# Substitutions in a minibinder against a bacterial DUF4399 domain-containing protein

Target sequence: MKNILTAIGIGFLATAALAGGDTAANPEARVYFANLADGDTVSSPVTVIFGLSGMGVAPAGTEAENTGHHHLLVDRPPMGQGADGAEELTYALPADDNHRHFGKGQTEVTLDLAPGKHTLQLVMGDYTHVPHATPIMSEVITIEVK

Starting binder sequence: GAEEIYQKYKDEMFGAKTPKELFDLHEKLFKDLRQEFKNDPKRARLEGRKVLVKLDPVIEKFPSEERKEFDRKVRELEK

Co-folded model of the target and the binder:
């Protein structure tokens, strides 16, 4: 069996991983939407429940091993694909109506969203609001708000 | 060190009324951090970020458009 051929695929996939800031995290950690899936139709207000496995939730400013807090991107390009590209993963995440910080360790939010399609993505921030060295990010999902 | 530099600016930073006031103070603080850690620019950047997260109660009150400009200027400062 050609294990080297499989390793080639693994090696190439590793170059697709975006680099974040300086804080280490479990590379197998996952952040996800606990109550929403791509293609869901929902009503506003929309409750978004944040999932996390493989690391712990801590408030911003708390320097603790293998922890972070949730950030939610609403109607923004996928993290790393905006105007600043991959560079945006190395700075503190911005905060505005389309990029929400949950720096007290909140694990859900209820949003007032206009009818139509909306995109959502979760990104973990370290104790200084910067994505971890191996960024912990969800897939982007699209929901339809009635 | 980093704590002494923070204490030098702390009261003024928490008293800042506008994003411009806070940024101007942070710029001075970061200049001091860069001098303190001139052989370790990553450490200077980290210490500056630690200060900014302590100022979340001030920064969270900035109007959205002014917050965007503040964030952009901090990114430029850190380069």
């Amino acid at each position: 069996m050609k294990n080297i051929l499989t390793a080639i695929g693994i090696g190439f996939l590793a170059t697709a991983a975006l680099a974040g800031g300086d804080t280490a995290a479990n590379p197998e950690a996952r952040v996800y939407f606990a109550n929403l899936a791509d293609g869901d139709t929902v009503s506003s207000p929309v409750t978004v429940i944040f999932g996390l496995s493989g690391m712990g939730v801590a408030p911003a400013g708390t320097e603790a091993e293998n922890t972070g807090h949730h950030h939610l991107l609403v109607d923004r390009p996928p993290m790393g694909q905006g105007a600043d590209g991959a560079e945006e993963l190395t700075y503190a995440l911005p905060a505005d109506d389309n990029h929400r910080h949950f720096g007290k360790g909140q694990t859900e939010v209820t949003l007032d969203l206009a009818p139509g399609k909306h995109t959502l993505q979760l990104v973990m921030g370290d104790y200084t609001h910067v994505p971890h060295a191996t960024p912990i990010m969800s897939e982007v999902i699209t929901i339809e708000v009635k | 060190g980093a704590e002494e530099i923070y204490q030098k600016y702390k009261d003024e930073m928490f008293g800042a009324k506008t994003p411009k006031e806070l940024f101007d103070l942070h710029e001075k603080l970061f200049k001091d951090l860069r001098q303190e850690f001139k052989n370790d620019p990553k450490r200077a950047r980290l210490e500056g970020r630690k200060v900014l997260v302590k100022l979340d109660p001030v920064i969270e009150k900035f109007p959205s458009e002014e917050r965007k400009e503040f964030d952009r200027k901090v990114r430029e400062l850190e380069k």

All structures and binding outcomes described here are computed, not measured.

## Binder helices 3 and 4 along the target loops

Under Glu60Asp, the predicted affinity of the binder is essentially unchanged. Binder Glu60 has no stable partner, and the shorter Asp only grazes target His101. The starting sequence remains the working design, against which candidates are built and compared.

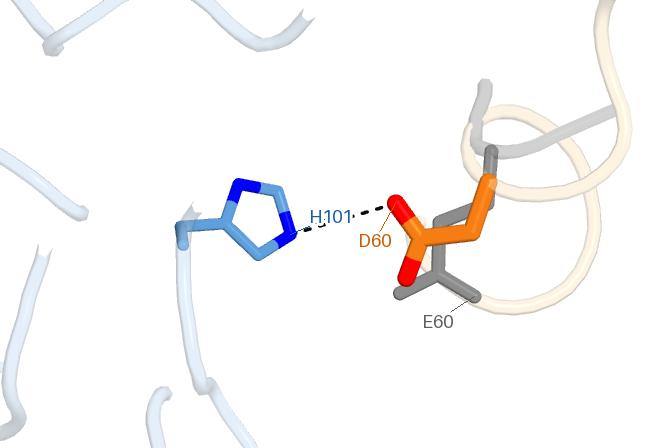
Glu60Asp near target His101, with the old side chain in gray, the new one in orange and the target in blue. Each close-up shows one of several predicted models, with close polar atoms joined by dashes; the text follows the consensus of the predictions, so the two can differ.

The Lys50Gly + Arg67Asn candidate looks like a large step backward in predicted binding. Gly50 gives up the packing of Lys against target Tyr127, and Asn67 loses target Ala95. Glycine may also destabilize helix 3, but the two effects cannot be separated.

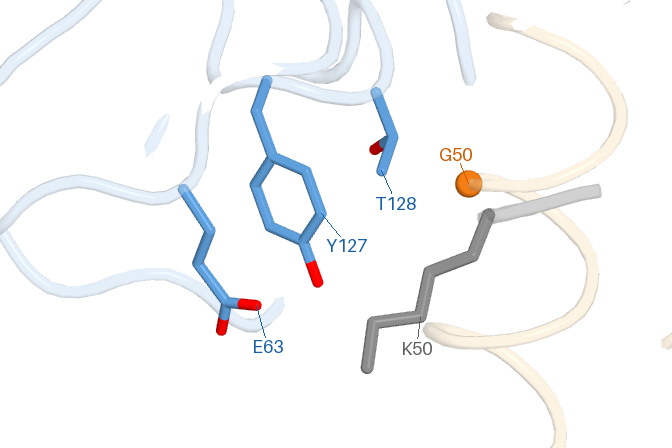
Lys50Gly with target Glu63, Tyr127 and Thr128.

Once Ser64Asn is introduced, the modelled interaction persists at about the same strength. On binder helix 4, Ser64 only brushes target Asp96, whereas Asn rests against target Asp97 and hydrogen-bonds to its backbone. These added contacts bring no clear benefit, and the substitution is not kept.

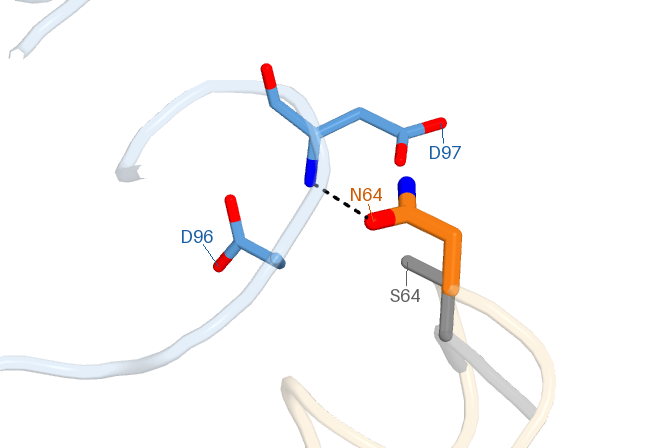
Ser64Asn with target Asp96 and Asp97.

Under Val53Leu + Asp71Ile, predicted affinity falls sharply. In the working design, Val53 sits against target Ala60 and Thr128, and Asp71 against target Pro94. The candidate cannot be placed reliably on the target, so crowding by either new side chain is only a possible explanation.

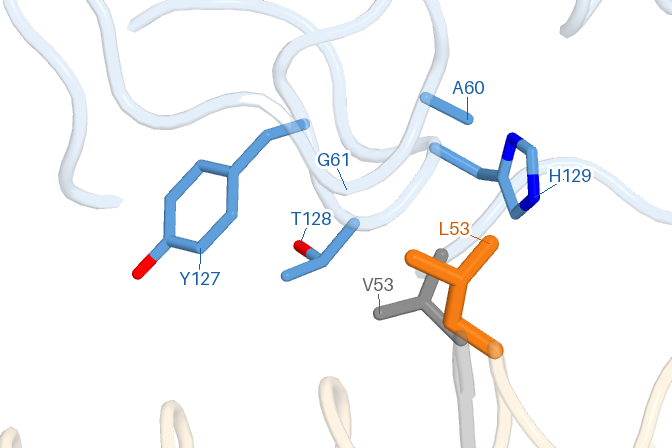
Val53Leu with target Ala60, Thr128 and their neighbors.

The Asp11Glu + Val58Ile candidate looks neutral in the predictions and is set aside. These conservative changes lie on binder helices 1 and 3, at positions that form no lasting contact with the target before or after.

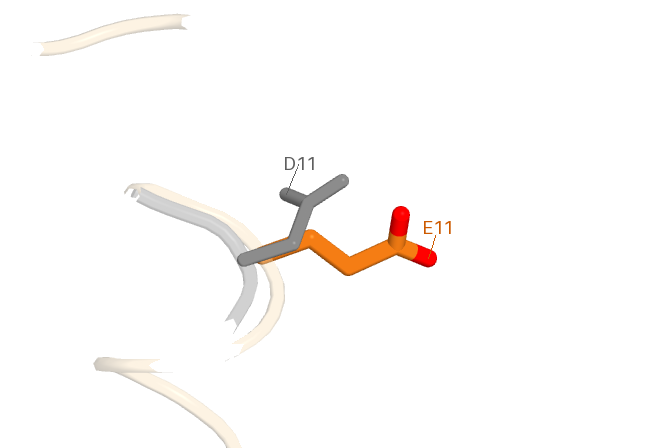
Asp11Glu, with no target residue near enough to be drawn.

## Binder helix 3 and the target surface around Thr90 and His129

Once Asp56Thr is introduced, the predicted interaction weakens. Binder Asp56 lies against target His129 and hydrogen-bonds to it, while Thr holds no stable contact. A carboxylate probably suits this imidazole better than the hydroxyl of a short, branched side chain.

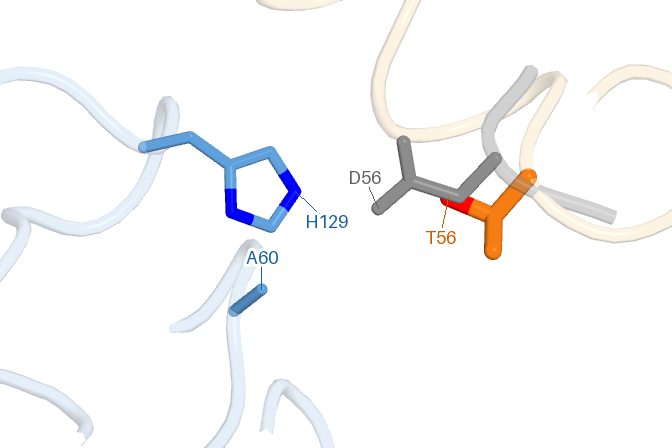
Asp56Thr with target Ala60 and His129.

Under Lys42Arg + Leu46Pro, computed affinity drops steeply. The original contacts are marginal: binder Lys42 grazes target Asp22, and binder Leu46 grazes target Tyr127 and Thr128. Their loss hardly explains the drop. Proline, which lacks a backbone amide hydrogen, may distort helix 3, although it is not tested alone.

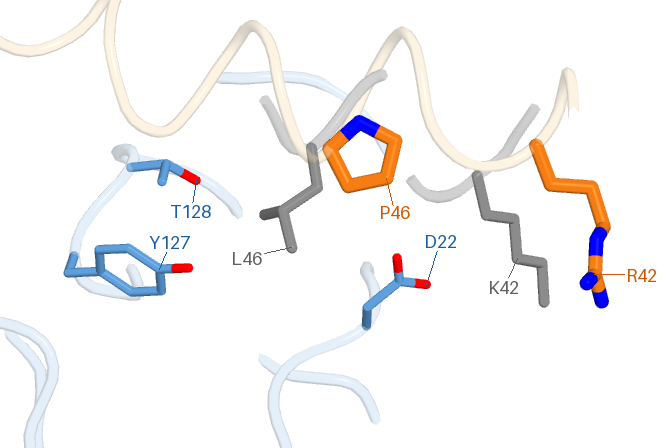
Lys42Arg + Leu46Pro with target Asp22, Tyr127 and Thr128.

The Asp56Tyr + Lys79Trp candidate is predicted to be a major setback. Tyr56 meets target Ala95 and His101 but forfeits the hydrogen bond to His129. At the binder's C terminus, Trp79 lies on target Thr90 and Tyr91 but loses the salt bridge to Glu87. Binder Arg49 also loses its backbone bond to target Thr90, and aromatic packing apparently cannot replace these polar interactions.

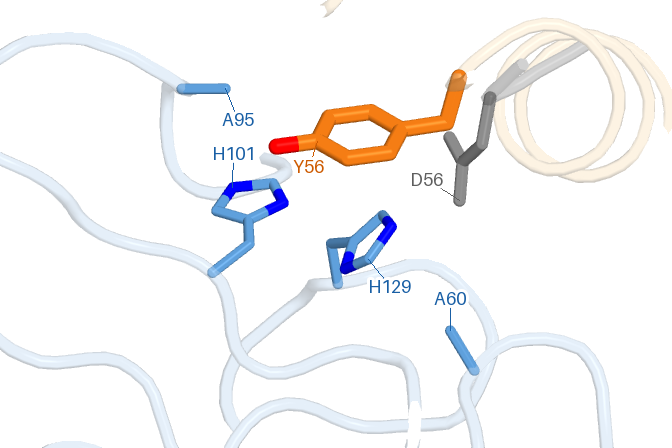
Asp56Tyr with target Ala60, Ala95, His101 and His129.

Once Arg49Thr is introduced, the modelled interaction weakens. Binder Arg49 hydrogen-bonds to the backbone of target Thr90 and lies along target Thr128 and Val130. Thr retains only the Thr128 contact, which suggests that both the length and the polar tip of Arg matter.

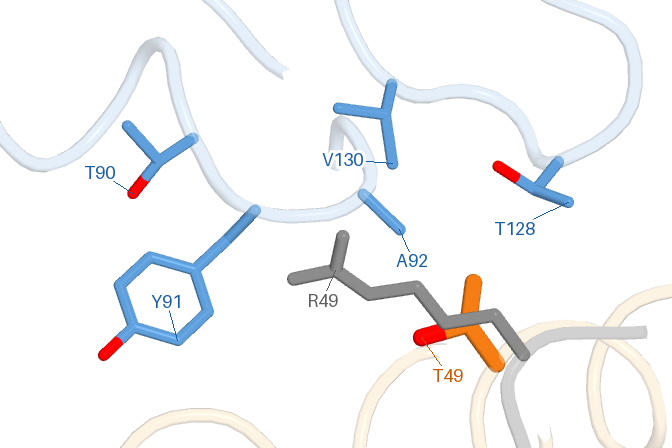
Arg49Thr with target Thr90, Tyr91, Thr128 and Val130.

Under Lys50Tyr + Val53Glu, predicted affinity moves far downward, and no dependable bound arrangement emerges. Glu would put a charge where Val nestles against target Ala60 and Thr128, and Tyr a rigid ring where flexible Lys meets target Tyr127. Either could be responsible.

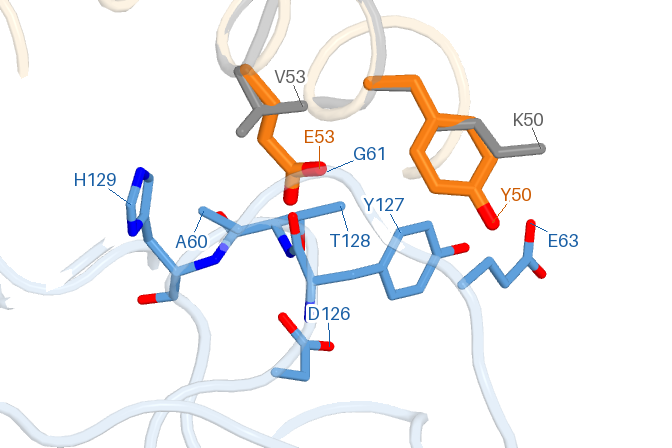
Lys50Tyr + Val53Glu laid onto the working design's pose, with target Ala60, Tyr127, Thr128 and nearby residues.

The Asp56Leu candidate looks much worse in predicted binding, and its position on the target is uncertain. Leu resembles Asp in shape, but its side chain cannot hydrogen-bond to target His129, so the site appears to need the polar group.

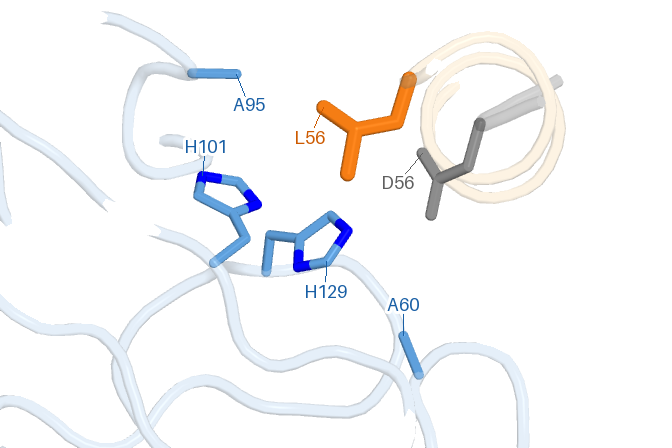
Asp56Leu with target Ala60, Ala95, His101 and His129.

## The target loop from Thr90 to Asp97 and nearby His101

Once Asp71Ser is introduced into the still unchanged starting sequence, the predicted interaction strengthens. Both side chains rest on target Pro94, but binder Ser64 now lies against target Asp97 and binder Arg67 hydrogen-bonds to the backbone of target Ala95. A smaller, uncharged residue may let helix 4 settle against this acidic loop. This candidate becomes the working design.

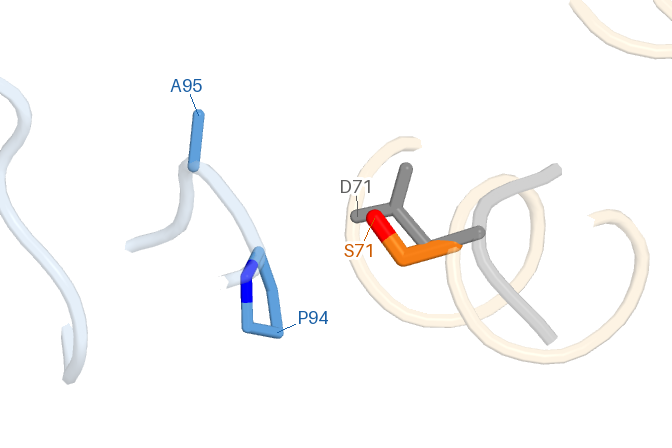
Asp71Ser with target Pro94 and Ala95.

Under Arg49Val, computed affinity falls a long way. Like Thr, Val keeps target Thr128 but loses Val130 and the Thr90 backbone. Binder Arg45 takes over the hydrogen bond to target Thr90 without rescuing the candidate, which suggests that the packing of Arg49 also counts.

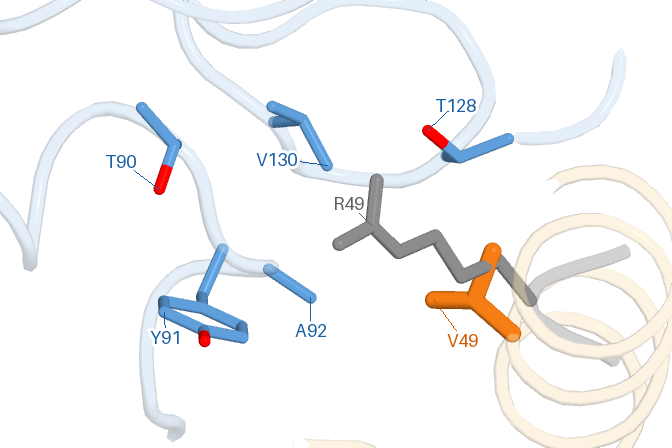
Arg49Val with target Thr90, Tyr91, Thr128 and Val130.

The Leu46Val + Ser64Lys candidate looks like a step backward in the predictions. In the working design, Ser64 hydrogen-bonds to the backbone and side chain of target Asp97. Lys exchanges these bonds for a salt bridge, and binder Arg67 loses its packing against target Ala95. Binder position 46 remains marginal at the interface, though Val is a poorer helix former and may share the cost.

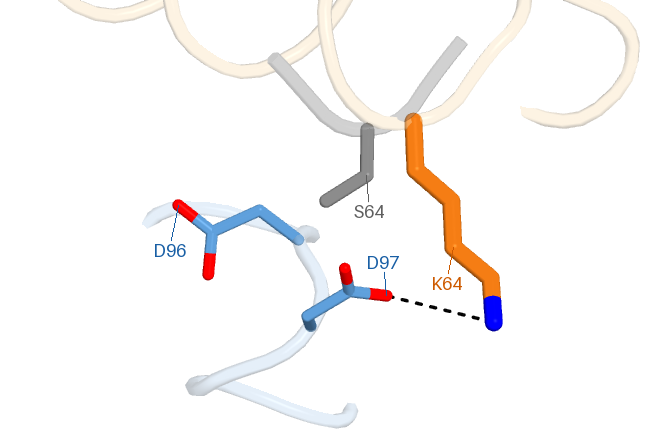
Ser64Lys with target Asp96 and Asp97.

Once Ser64Arg + Arg67Tyr is introduced, the modelled interaction weakens greatly. Arg64 likewise trades the hydrogen bonds to target Asp97 for a salt bridge, while Tyr67 stays against target Ala95 but no longer bonds to its backbone. Charge pairing seems a poor replacement for backbone hydrogen bonds here, although neither substitution is isolated.

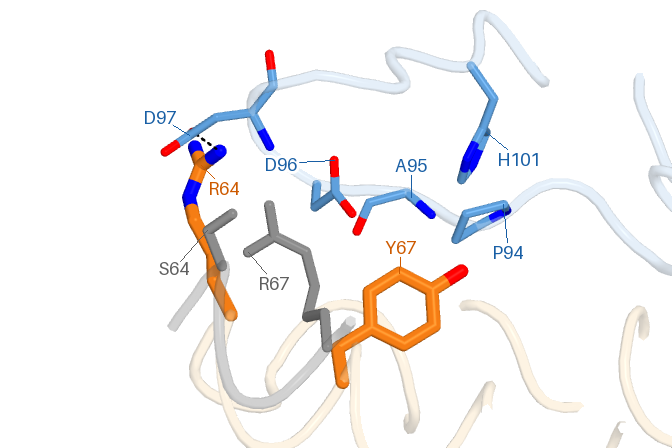
Ser64Arg + Arg67Tyr with target Pro94 through Asp97 and His101.

Under Arg49Ala + Arg75Gln, predicted affinity declines severely. Ala49 keeps only target Thr128, repeating the losses of the other short replacements. On binder helix 4, Gln75 still meets target Tyr91 but lacks the charge to pair with target Asp84. A new salt bridge from binder Arg67 to target Asp97 does not compensate.

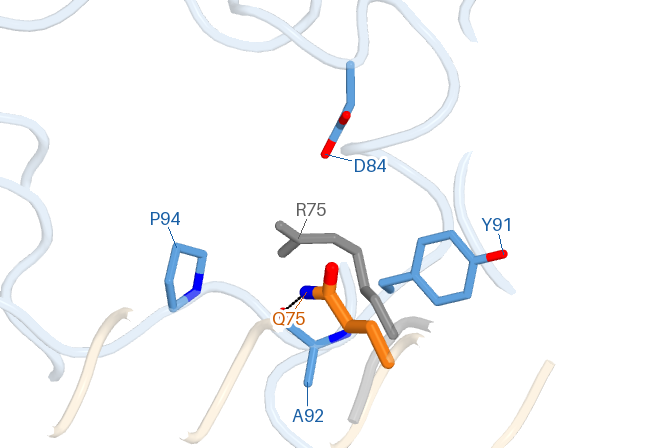
Arg75Gln with target Asp84, Tyr91, Ala92 and Pro94.

The Glu60Asp + Ser64Asn candidate looks like an improvement in predicted binding and becomes the working design. Asp60 hydrogen-bonds to target His101, where Glu had no stable partner. Asn64 keeps the packing and backbone bond at target Asp97, though not the side-chain bond. Each substitution is neutral alone in the starting sequence, so the gain may depend on their pairing, on Ser71, or on both.

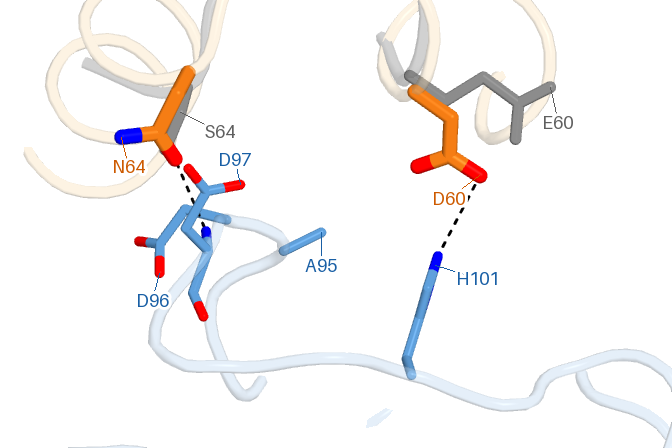
Glu60Asp + Ser64Asn with target Ala95, Asp96, Asp97 and His101.

Once Asp56Ala + Asp60Arg is introduced, the predicted interaction weakens. Binder Asp56 and Asp60 hydrogen-bond to target His129 and His101, respectively, and neither replacement stays in contact with the target. The result is consistent with these histidines preferring short carboxylates, and the candidate is dropped.

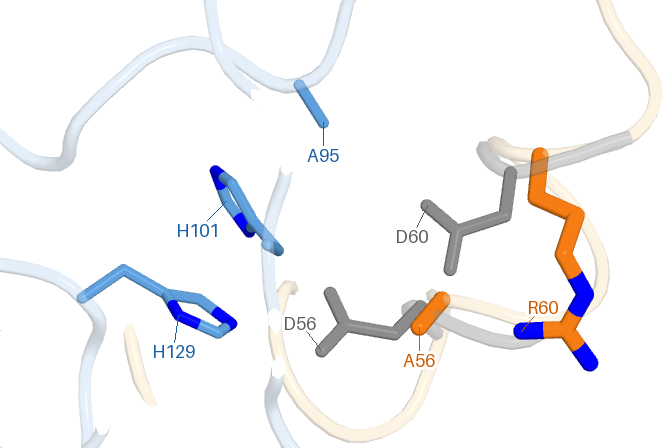
Asp56Ala + Asp60Arg with target Ala95, His101 and His129.

## The interface as a whole

The best design carries Glu60Asp + Ser64Asn + Asp71Ser. It is predicted to bind far better than the starting design, and its interface is modelled with confidence.

Final binder sequence: GAEEIYQKYKDEMFGAKTPKELFDLHEKLFKDLRQEFKNDPKRARLEGRKVLVKLDPVIDKFPNEERKEFSRKVRELEK

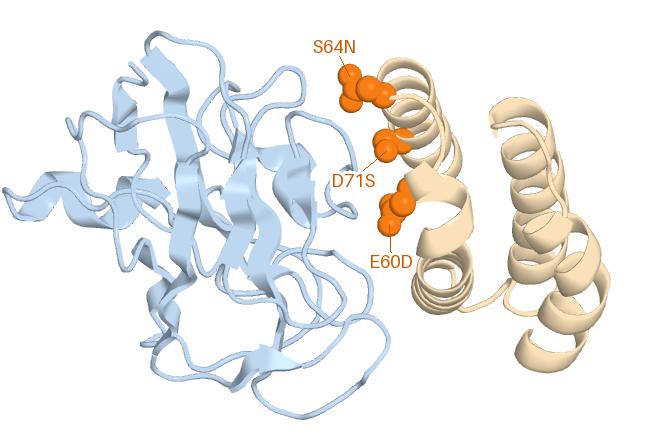
The final complex, with the target in pale blue, the binder in pale orange and the side chains of Glu60Asp + Ser64Asn + Asp71Ser as orange spheres.

On binder helix 3, the predictions favor a long Arg49 that spans target Thr128 and Val130 and reaches the Thr90 backbone, and Asp56 as the partner of target His129. Single substitutions support both. Compact, nonpolar Val53 against target Ala60 and Thr128, Lys50 along target Tyr127, and Asp60 facing target His101 also appear favorable, though that evidence comes from paired changes.

On binder helix 4, the predictions favor small, neutral Ser over Asp at position 71, against target Pro94. With Ser71 and Asp60 in place, neutral Asn64 suits the backbone of target Asp97. Paired changes also argue for keeping Arg67, which bonds to the backbone of target Ala95, and Arg75, which pairs with target Asp84.

The predictions disfavor shortening binder Arg49 or replacing Asp56 with Thr or a hydrophobic residue. Less directly, they argue against glycine or proline within helix 3, extra bulk or charge at position 53, and long cationic side chains at position 64, even where these gain a salt bridge.